# Reading an antibody interface on the WDR59 RWD domain

A proline in a surface loop sits at the centre of this site on the RWD domain of human WDR59, a GATOR2 complex protein. The binder is an antibody Fv.

Target: QEFSLINVQIRNVNVEMDAADRSCTVSVHCSNHRVKMLVKFPAQYPNNAAPSFQFINPTTITSTMKAKLLKILKDTALQKVKRGQSCLEPCLRQLVSCLESF

Starting design: VH: QVQLQQSGPRLVRPSQTLSLTCAISGDSITTINILWSWIRQSPSRGLEWLGRTYRTFRFQNDYAVSVKSRITVNPDTSRNQFTLQLNSVTPEDTALYYCARMQDNNDDGDDYKVYWGQGTLVTVSS VL: QSALTQPASVSGSPGQSITISCTGTSSDVINLLLVSWYQQHPDKAPKVLLYEFNKRISGVSSRFSGSKSGNTASLTISGLQAEDQADYHCSSLTGGLLYVFGGGTKLTVL

Folding the sequences together gives this model.
């Protein structure tokens, strides 16, 4: 479970890991949207324990968009962690896909 | 209730540094996702956002392109305040300066709010 | 030169509706979802009326409404009243996440 081993390579996404804090900061630069998100991983992750997601101000998206995205990310994460699987990459791909469709 | 109290000189000579302070009560400068901002207003330019400081895991700053080479905004956690420094002023920097607490647009159950300091009219003149 | 353009002035009579436009004139204004509208009476700091282009701050009259179309956001004031006479400013975030104001509009109630 070493977070320094996570290497997510997604177009328009930058991930900055903080292994000591068990967190990462995700920045997305899509043509119409700019967001930054904090992801914190519980000690049991990925074993039936999903990370938490929080948007970091400022962003270009509305409060309604944030709420929809947080629900989608939480649901995606839960499906992976129920199987003991890591969820960061699928969650970030979902985030980008949703932002591009907005 | 949040209040922002400004202080600083009202007359500054050209080429000098304009320095203003904004003291915060009713909130902490370290409150996550609050954008502690400086805004100025003049008849010729209207409202101009100058820059901000804000806390995530550490303090970060963003500055308007027009002043980026001359501006510094500094948080001071021990005094619960933040400052504006604008270097190399000219008469075109004459304006009414406001500090502001700009709340994020996250849906935390609260309306989006902007709290303003009382304003400081700064004249840049010889 | 602001990335958001507003008319310098607008006027109307009591009971009428007026609209103030706010047009993104720079590629740096990538969308108008986070437009805010401020009202400013003389010698006072601006006060937020609307955020997220059409959401009213609690306590703001329903006479104030917002919309957007294309690269223009609009503030509409219906049932115009004397106390609506003020300056009105729009604002937005840029693609670089910097804040910008429009040039402001003076509303005169005749």
């Amino acid at each position: 479970q070493e977070f320094s081993l996570i290497n997510v390579q997604i177009r328009n996404v930058n991930v900055e890991m903080d292994a000591a804090d068990r967190s990462c900061t995700v920045s997305v630069h899509c043509s119409n949207h700019r967001v930054k998100m904090l992801v914190k991983f519980p000690a049991q992750y990925p074993n039936n324990a999903a990370p938490s997601f929080q948007f970091i101000n400022p962003t270009t998206i509305t409060s309604t968009m944030k709420a929809k995205l947080l629900k989608i990310l939480k649901d995606t994460a839960l499906q992976k962690v129920k199987r003991g699987q890591s969820c960061l990459e699928p969650c970030l791909r979902q985030l980008v896909s949703c932002l591009e469709s907005f | 209730q949040v209040q922002l109290q400004q202080s600083g000189p009202r007359l500054v000579r050209p080429s000098q540094t304009l320095s203003l302070t904004c003291a915060i009560s009713g909130d902490s400068i370290t409150t996550i996702n609050i954008l502690w901002s400086w805004i100025r207003q003049s008849p010729s330019r209207g409202l101009e956002w100058l820059g901000r400081t804000y806390r995530t895991f550490r303090f970060q700053n963003d500055y308007a392109v027009s002043v980026k080479s001359r501006i510094t905004v500094n948080p001071d956690t021990s005094r619960n305040q933040f400052t504006l420094q604008l270097n190399s002023v000219t008469p075109e920097d004459t304006a009414l300066y406001y500090c502001a607490r700009m709340q994020d647009n996250n849906d935390d159950g609260d309306d989006y709010k902007v709290y303003w300091g009382q304003g400081t009219l700064v004249t840049v003149s010889s | 030169q602001s990335a958001l353009t507003q008319p310098a002035s607008v006027s109307g009579s009591p009971g009428q509706s007026i609209t103030i436009s706010c047009t993104g004139t720079s590629s740096d204004v990538i969308n108008l979802l986070l437009v805010s509208w401020y009202q400013q009476h003389p010698d006072k700091a601006p006060k937020v009326l609307l955020y997220e282009f059409n959401k009213r701050i609690s306590g703001v009259s329903s006479r104030f409404s917002g919309s957007k179309s294309g690269n223009t956001a609009s503030l509409t004031i219906s049932g115009l009243q004397a106390e609506d006479q003020a300056d009105y400013h729009c604002s937005s975030l840029t693609g670089g996440l910097l804040y910008v104001f429009g040039g402001g509009t003076k509303l005169t109630v005749l």

Every structure and every effect on binding here comes from computation rather than experiment. Binder residues carry VH or VL, and unprefixed residues belong to the target. Numbering is sequential along each chain.

## CDR-H3 and the Pro58 loop

Step 1 is VH D104Q in CDR-H3, where the aspartate rests against Asn57. The prediction is slightly beneficial, and the edit is kept. Glutamine also reaches Pro58 and hydrogen-bonds to the Thr59 backbone, while VH Asp107 gains a salt bridge to Lys66. Its extra length and hydrogen-bond donor probably suit this loop.

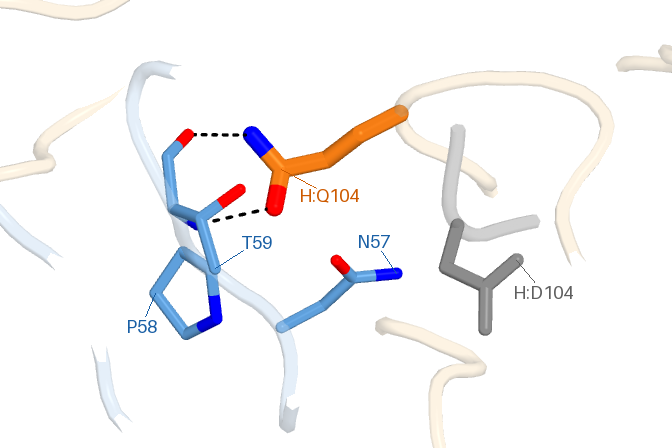
VH D104Q beside Asn57, Pro58 and Thr59, with the old side chain gray, the new one orange and target residues blue. Throughout, dashed lines are the polar contacts of just the one model drawn; some don't hold up in repeat predictions, and the text doesn't count them.

Step 2 combines VH I32Y/N33T/N105H with VL E52S. VH Ile32 grazes Gln54, while hydrogen bonds link VH Asn33 to the Phe55 and Asn57 backbones, VH Asn105 to Ile61 and Lys66, and VL Glu52 to Ser63. The set seems to diminish predicted affinity greatly and is dropped. No reliable bound structure emerges, so losing several polar anchors together is only a plausible explanation.

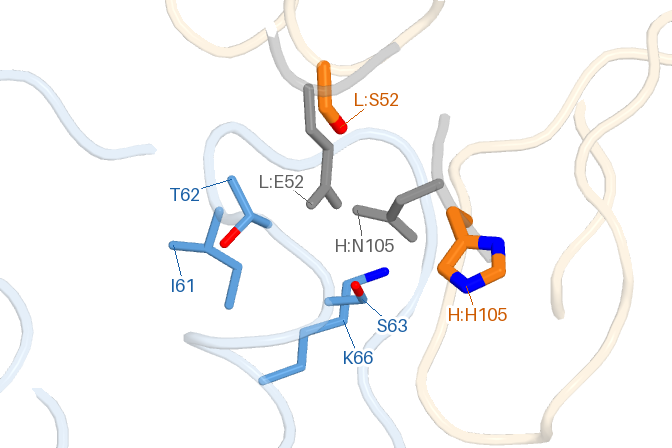
VH N105H and VL E52S with Ile61, Thr62, Ser63 and Lys66.

Step 3 is VH L35I/N105Q. The leucine touches Asn57, and the asparagine bonds to Lys66 and the Ile61 backbone. With these edits, the target is expected to find a looser partner, so neither stays. Glutamine touches Ser63 but makes neither bond, and isoleucine only skims the loop. Either conservative swap may spoil the fit.

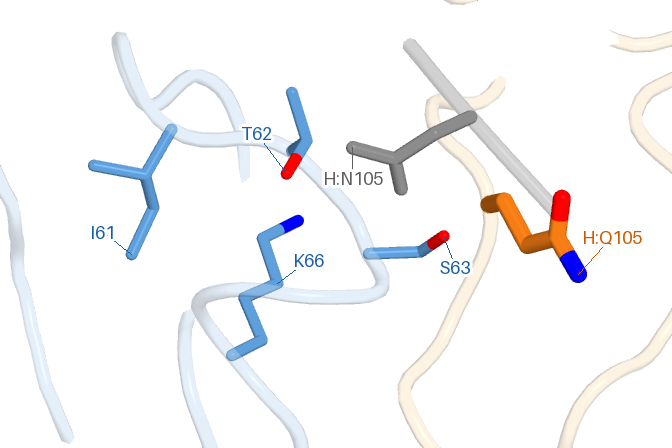
VH N105Q near Ile61, Ser63 and Lys66.

## CDR-L1 and the heavy-chain loops

Step 4 joins VH I32H, near Gln54, to VL I30L/N31Y/L34T. VL Ile30 lies against Asn32 and Arg34, VL Asn31 bonds to the Asn32 backbone, and VL Leu34 covers Thr60 and Thr62. Against the best design so far, modelled binding is judged worse, and the set is discarded. The edited VL residues now hold only Thr60, which may account for the decline.

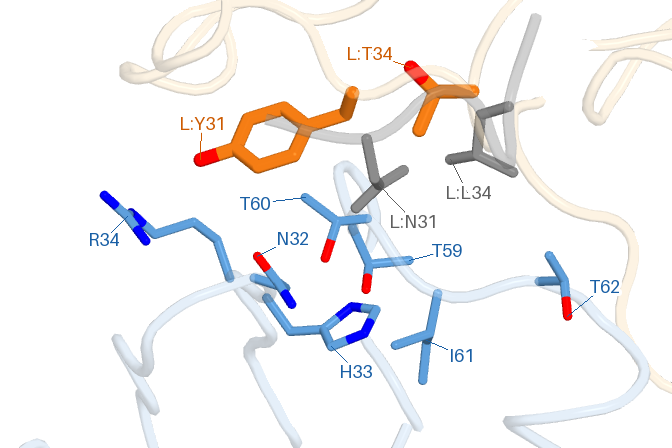
VL N31Y/L34T among Asn32, Arg34, Thr60 and Thr62.

Step 5 pairs VH Q104D with VL I30R. The glutamine spans Asn57 to Thr59, and the isoleucine meets Asn32 and Arg34. The computed verdict is detrimental, so the pair is dropped. Aspartate loses the Thr59 backbone bond and arginine finds no stable partner, perhaps because Arg34 is also positive.

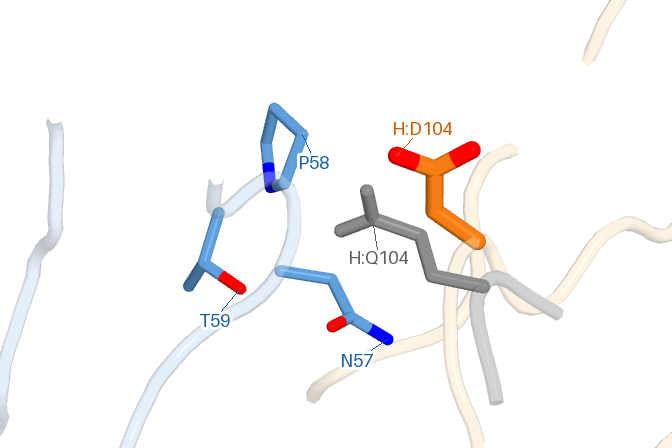
VH Q104D beside Asn57, Pro58 and Thr59.

Step 6 makes VH R52I and VL K55S. The arginine lies against Pro58, while the lysine brushes Ser63 and Thr64. The pair appears to lower predicted affinity and is set aside. Isoleucine scarcely reaches Pro58, and serine has no lasting contact. A long side chain may be needed to cover the proline, though neither edit is tested alone.

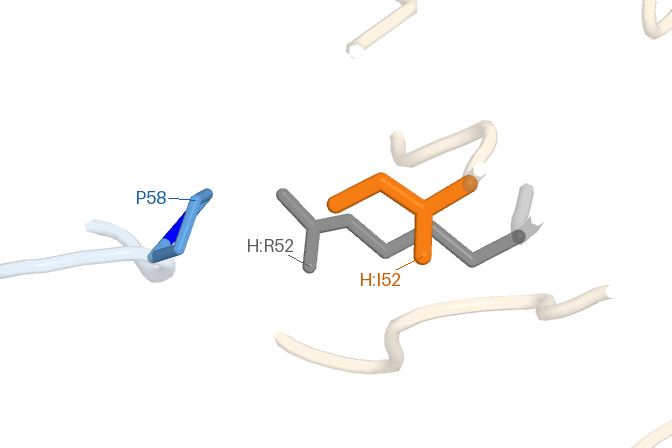
VH R52I next to Pro58.

Step 7 is VH M102L/Q104D. The methionine has no regular target contact, and the glutamine bonds to the Thr59 backbone. The target should, by prediction, find this a looser partner, so it is not kept. Leucine stays out of contact. Aspartate forms a salt bridge with Lys66, but the Thr59 bond disappears, as do those from VH Asn105. A new charge pair apparently need not repay lost hydrogen bonds.

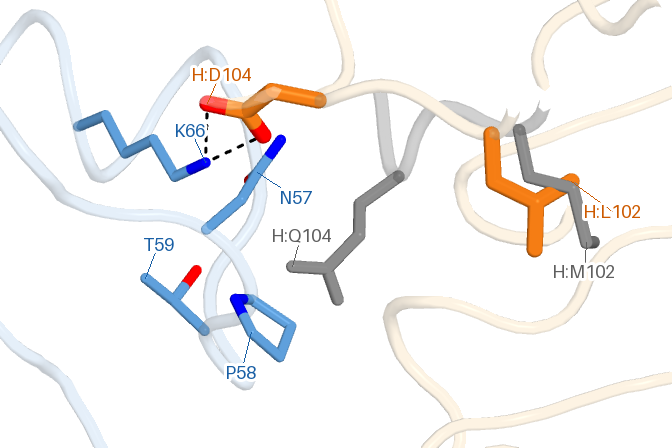
VH M102L/Q104D with Asn57, Thr59 and Lys66.

Step 8 combines VH I32S/T56Y with VL N31T/K55Q. VH Thr56 touches Ile56 and VL Asn31 bonds to Asn32, while VH Ile32 grazes Gln54 and VL Lys55 grazes Ser63 and Thr64. Modelled binding is judged equivalent, and the best design so far stands. Tyrosine adds a bond to the Asn57 backbone, threonine loses the Asn32 bond, and the other two make no firm contact. Gains and losses may cancel.

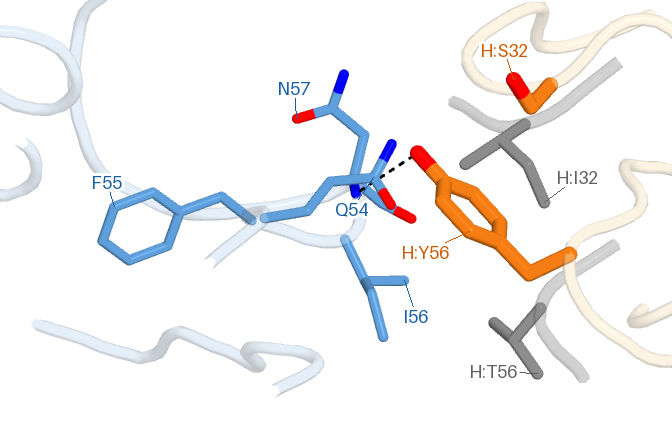
VH I32S/T56Y near Gln54, Ile56 and Asn57.

## The strands around Lys36 and Arg34

Step 9 pairs VH Q60Y in CDR-H2 with VL L33N. The glutamine has no settled partner, and the leucine touches Thr62 and Met65. The computed verdict is beneficial, and both edits carry forward. Tyrosine hydrogen-bonds to Glu16 and lies against Lys36, while asparagine retains Thr62. VH Tyr54 and VH Phe57 also gain strand contacts, so a broader footprint is a likely reason.

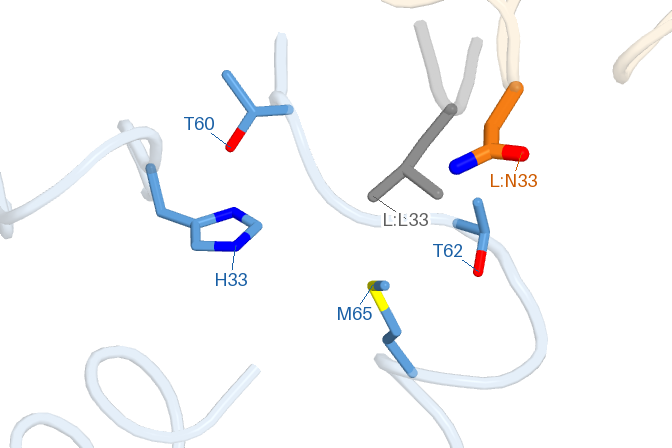
VL L33N near Thr60, Thr62 and Met65.

Step 10 is VL G96S/L97A in CDR-L3. The glycine brushes Arg34, and the leucine covers Arg34 and Pro58 through Thr60. The pair seems to leave predicted affinity intact and is not adopted. Alanine keeps Arg34 and Pro58, and the serine backbone bonds to Arg34. The leucine's threonine contacts look dispensable.

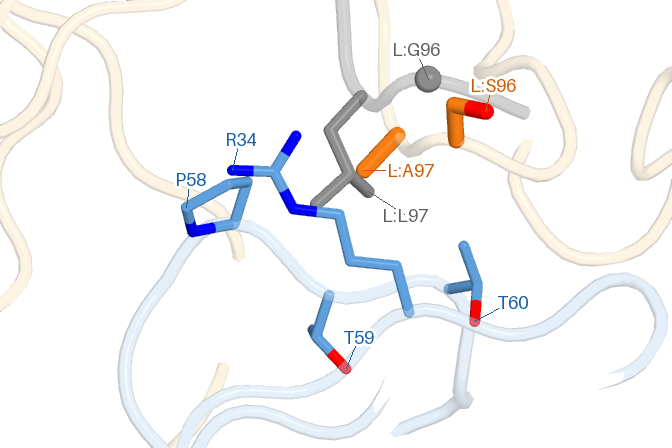
VL G96S/L97A with Arg34, Pro58, Thr59 and Thr60.

Step 11 is VH L35F/R52W. Both old residues touch Pro58, and the leucine also meets Asn57. With these built in, the target is expected to find a far looser partner, so they are rejected. Phenylalanine keeps the leucine's contacts, but tryptophan loses Pro58, and VH Asn33 loses its bonds to the target backbone. Two bulky rings probably crowd the loop out of position.

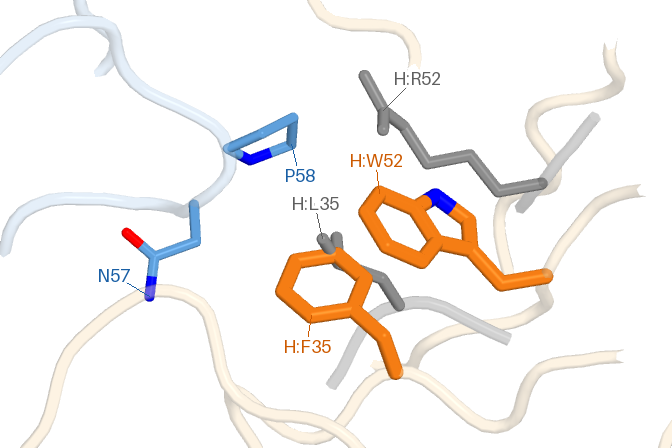
VH L35F/R52W beside Asn57 and Pro58.

Step 12 is VH Y60T/N105T. The tyrosine engages Glu16 and Lys36, while the asparagine now only skims Asn57 and Lys66. Computed binding is judged equivalent to the best design so far, which stays. VH Thr60 loses the strand contacts, and the VH Thr105 backbone bonds to Lys66. Either these changes offset each other, or the tyrosine matters less than its contacts suggest.

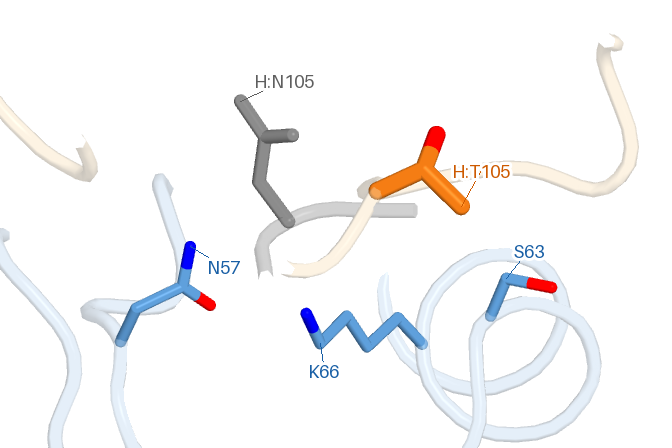
VH N105T near Asn57, Ser63 and Lys66.

## CDR-L3 and the rim of the site

Step 13 combines VH N106G/Y112P with VL G95S/G96S. Neither VH residue holds the target, while the VL Gly95 backbone bonds to Arg34 and VL Gly96 brushes it. The prediction is slightly beneficial, and all four are kept. None of the new residues makes a firm contact, although VH Asn105 regains its Lys66 bond. Their own contacts do not explain the gain, which may reflect loop shape.

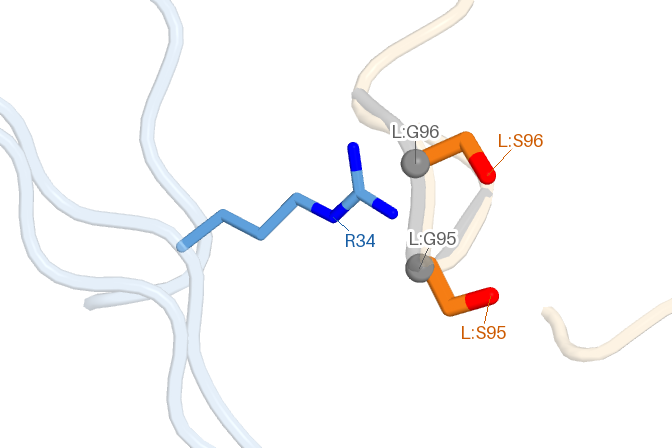
VL G95S/G96S next to Arg34.

Step 14 pairs VH N105A with VL L97A. The asparagine meets Ser63 and bonds to Lys66, and the leucine spans Arg34 and Pro58 through Thr60. Predicted affinity appears unchanged, and neither edit is taken up. VH Ala105 bonds to Lys66 through its backbone, possibly standing in for the lost amide, and VL Ala97 retains Arg34 and Pro58.

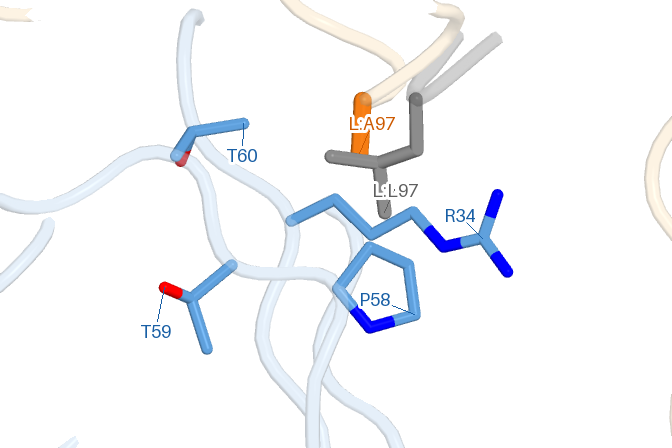
VL L97A facing Arg34, Pro58, Thr59 and Thr60.

Step 15 is VL L93S, replacing a leucine that only grazes Thr59. The target is expected to find an unchanged partner, so leucine stays. Serine makes no lasting contact, and there was probably little to lose.

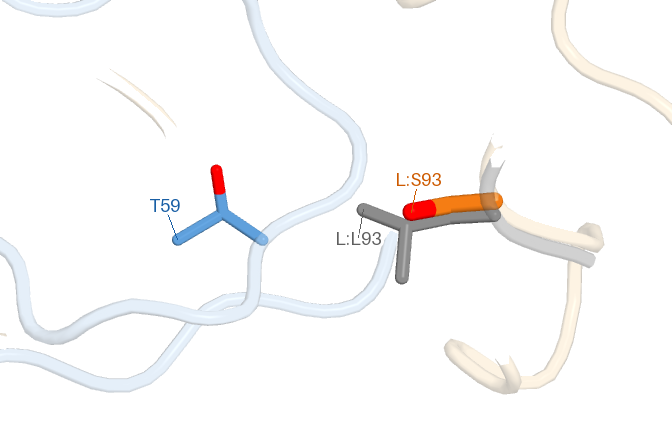
VL L93S near Thr59.

Step 16 makes VH F57I and VL S96N. The phenylalanine rests on Asp18, and the serine brushes Arg34. Modelled binding is judged equivalent, leaving the best design so far in place. Isoleucine touches Glu16, Asp18 and Thr25, and asparagine bonds to Arg34. These added contacts with polar groups may only repay the cost of displacing water.

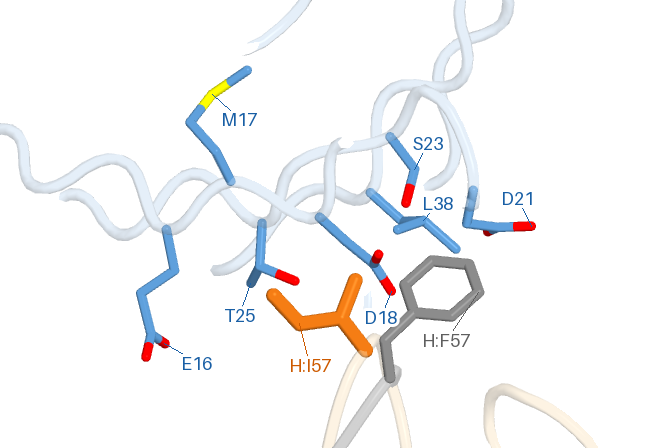
VH F57I among Glu16, Asp18 and Thr25.

Step 17 is VL L97A alone, trimming the leucine that covers Arg34 and Pro58 through Thr60. The computed verdict is inconsequential, and leucine remains. Alanine holds only Pro58. Together with steps 10 and 14, this suggests that the leucine's wider contacts contribute little.

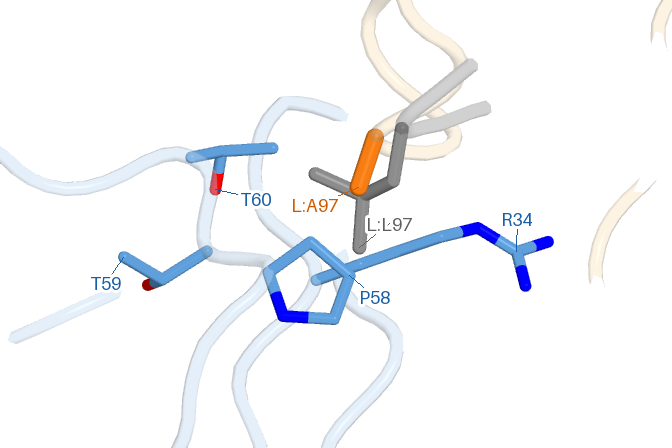
VL L97A beside Arg34, Pro58, Thr59 and Thr60.

Step 18 is VL K55Q in CDR-L2, where the lysine now hydrogen-bonds to Ser63. The edit seems to leave predicted affinity intact and is not kept. Glutamine loses the bond, which is probably weak, since it comes and goes between models.

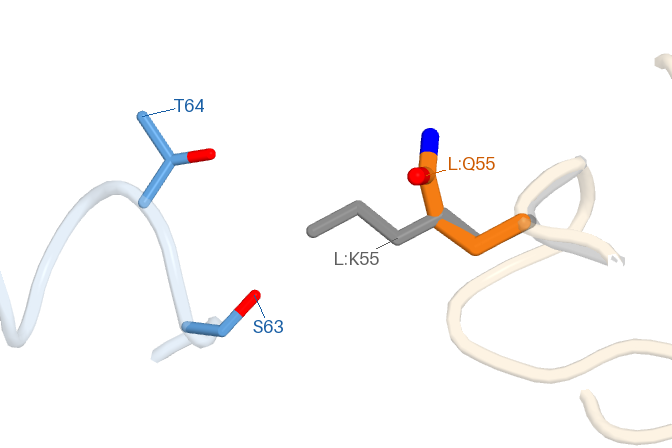
VL K55Q near Ser63 and Thr64.

## The whole interface

The overall best is the design from step 13, carrying VH Q60Y/D104Q/N106G/Y112P and VL L33N/G95S/G96S. It is predicted to bind far better than the start, and its interface is modelled with confidence.

Final design: VH: QVQLQQSGPRLVRPSQTLSLTCAISGDSITTINILWSWIRQSPSRGLEWLGRTYRTFRFYNDYAVSVKSRITVNPDTSRNQFTLQLNSVTPEDTALYYCARMQQNGDDGDDPKVYWGQGTLVTVSS VL: QSALTQPASVSGSPGQSITISCTGTSSDVINLNLVSWYQQHPDKAPKVLLYEFNKRISGVSSRFSGSKSGNTASLTISGLQAEDQADYHCSSLTSSLLYVFGGGTKLTVL

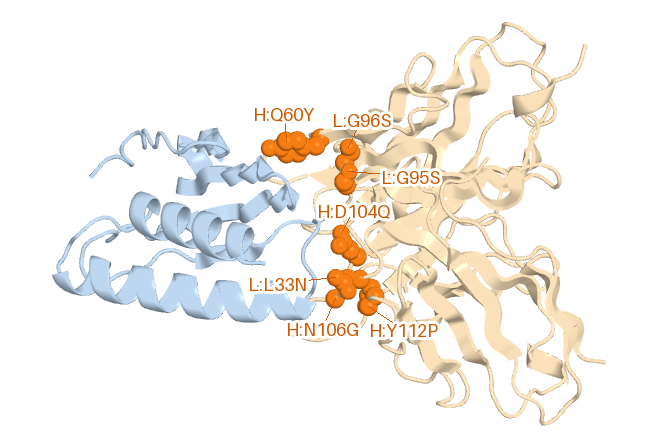
The final complex, with the target pale blue, the binder pale orange and side chains that differ from the start as orange spheres.

The predictions favor a close fit around Pro58, surrounded by hydrogen bonds to the target backbone. VH Leu35, VH Arg52 and VH Tyr54 cover the proline. The short amide of VH Asn33 holds Phe55 and Asn57, and the longer amide of VH Gln104 reaches Thr59. That glutamine is the only improvement isolated as a single edit.

On one flank, VL Glu52 bonds to Ser63 and VL Leu34 covers Thr60 and Thr62. VH position 105 reaches Lys66 through asparagine or the backbone of a small residue. On the other flank, VH Tyr60 and VH Arg58 engage Glu16, though the tyrosine is not shown to be essential. VL positions 55, 93 and 97 each tolerate losing contacts.

The predictions disfavor paired bulky aromatics at VH 35 and 52, aspartate at VH 104, and combinations that uncover Pro58, strip the CDR-L1 contacts or replace several polar anchors at once.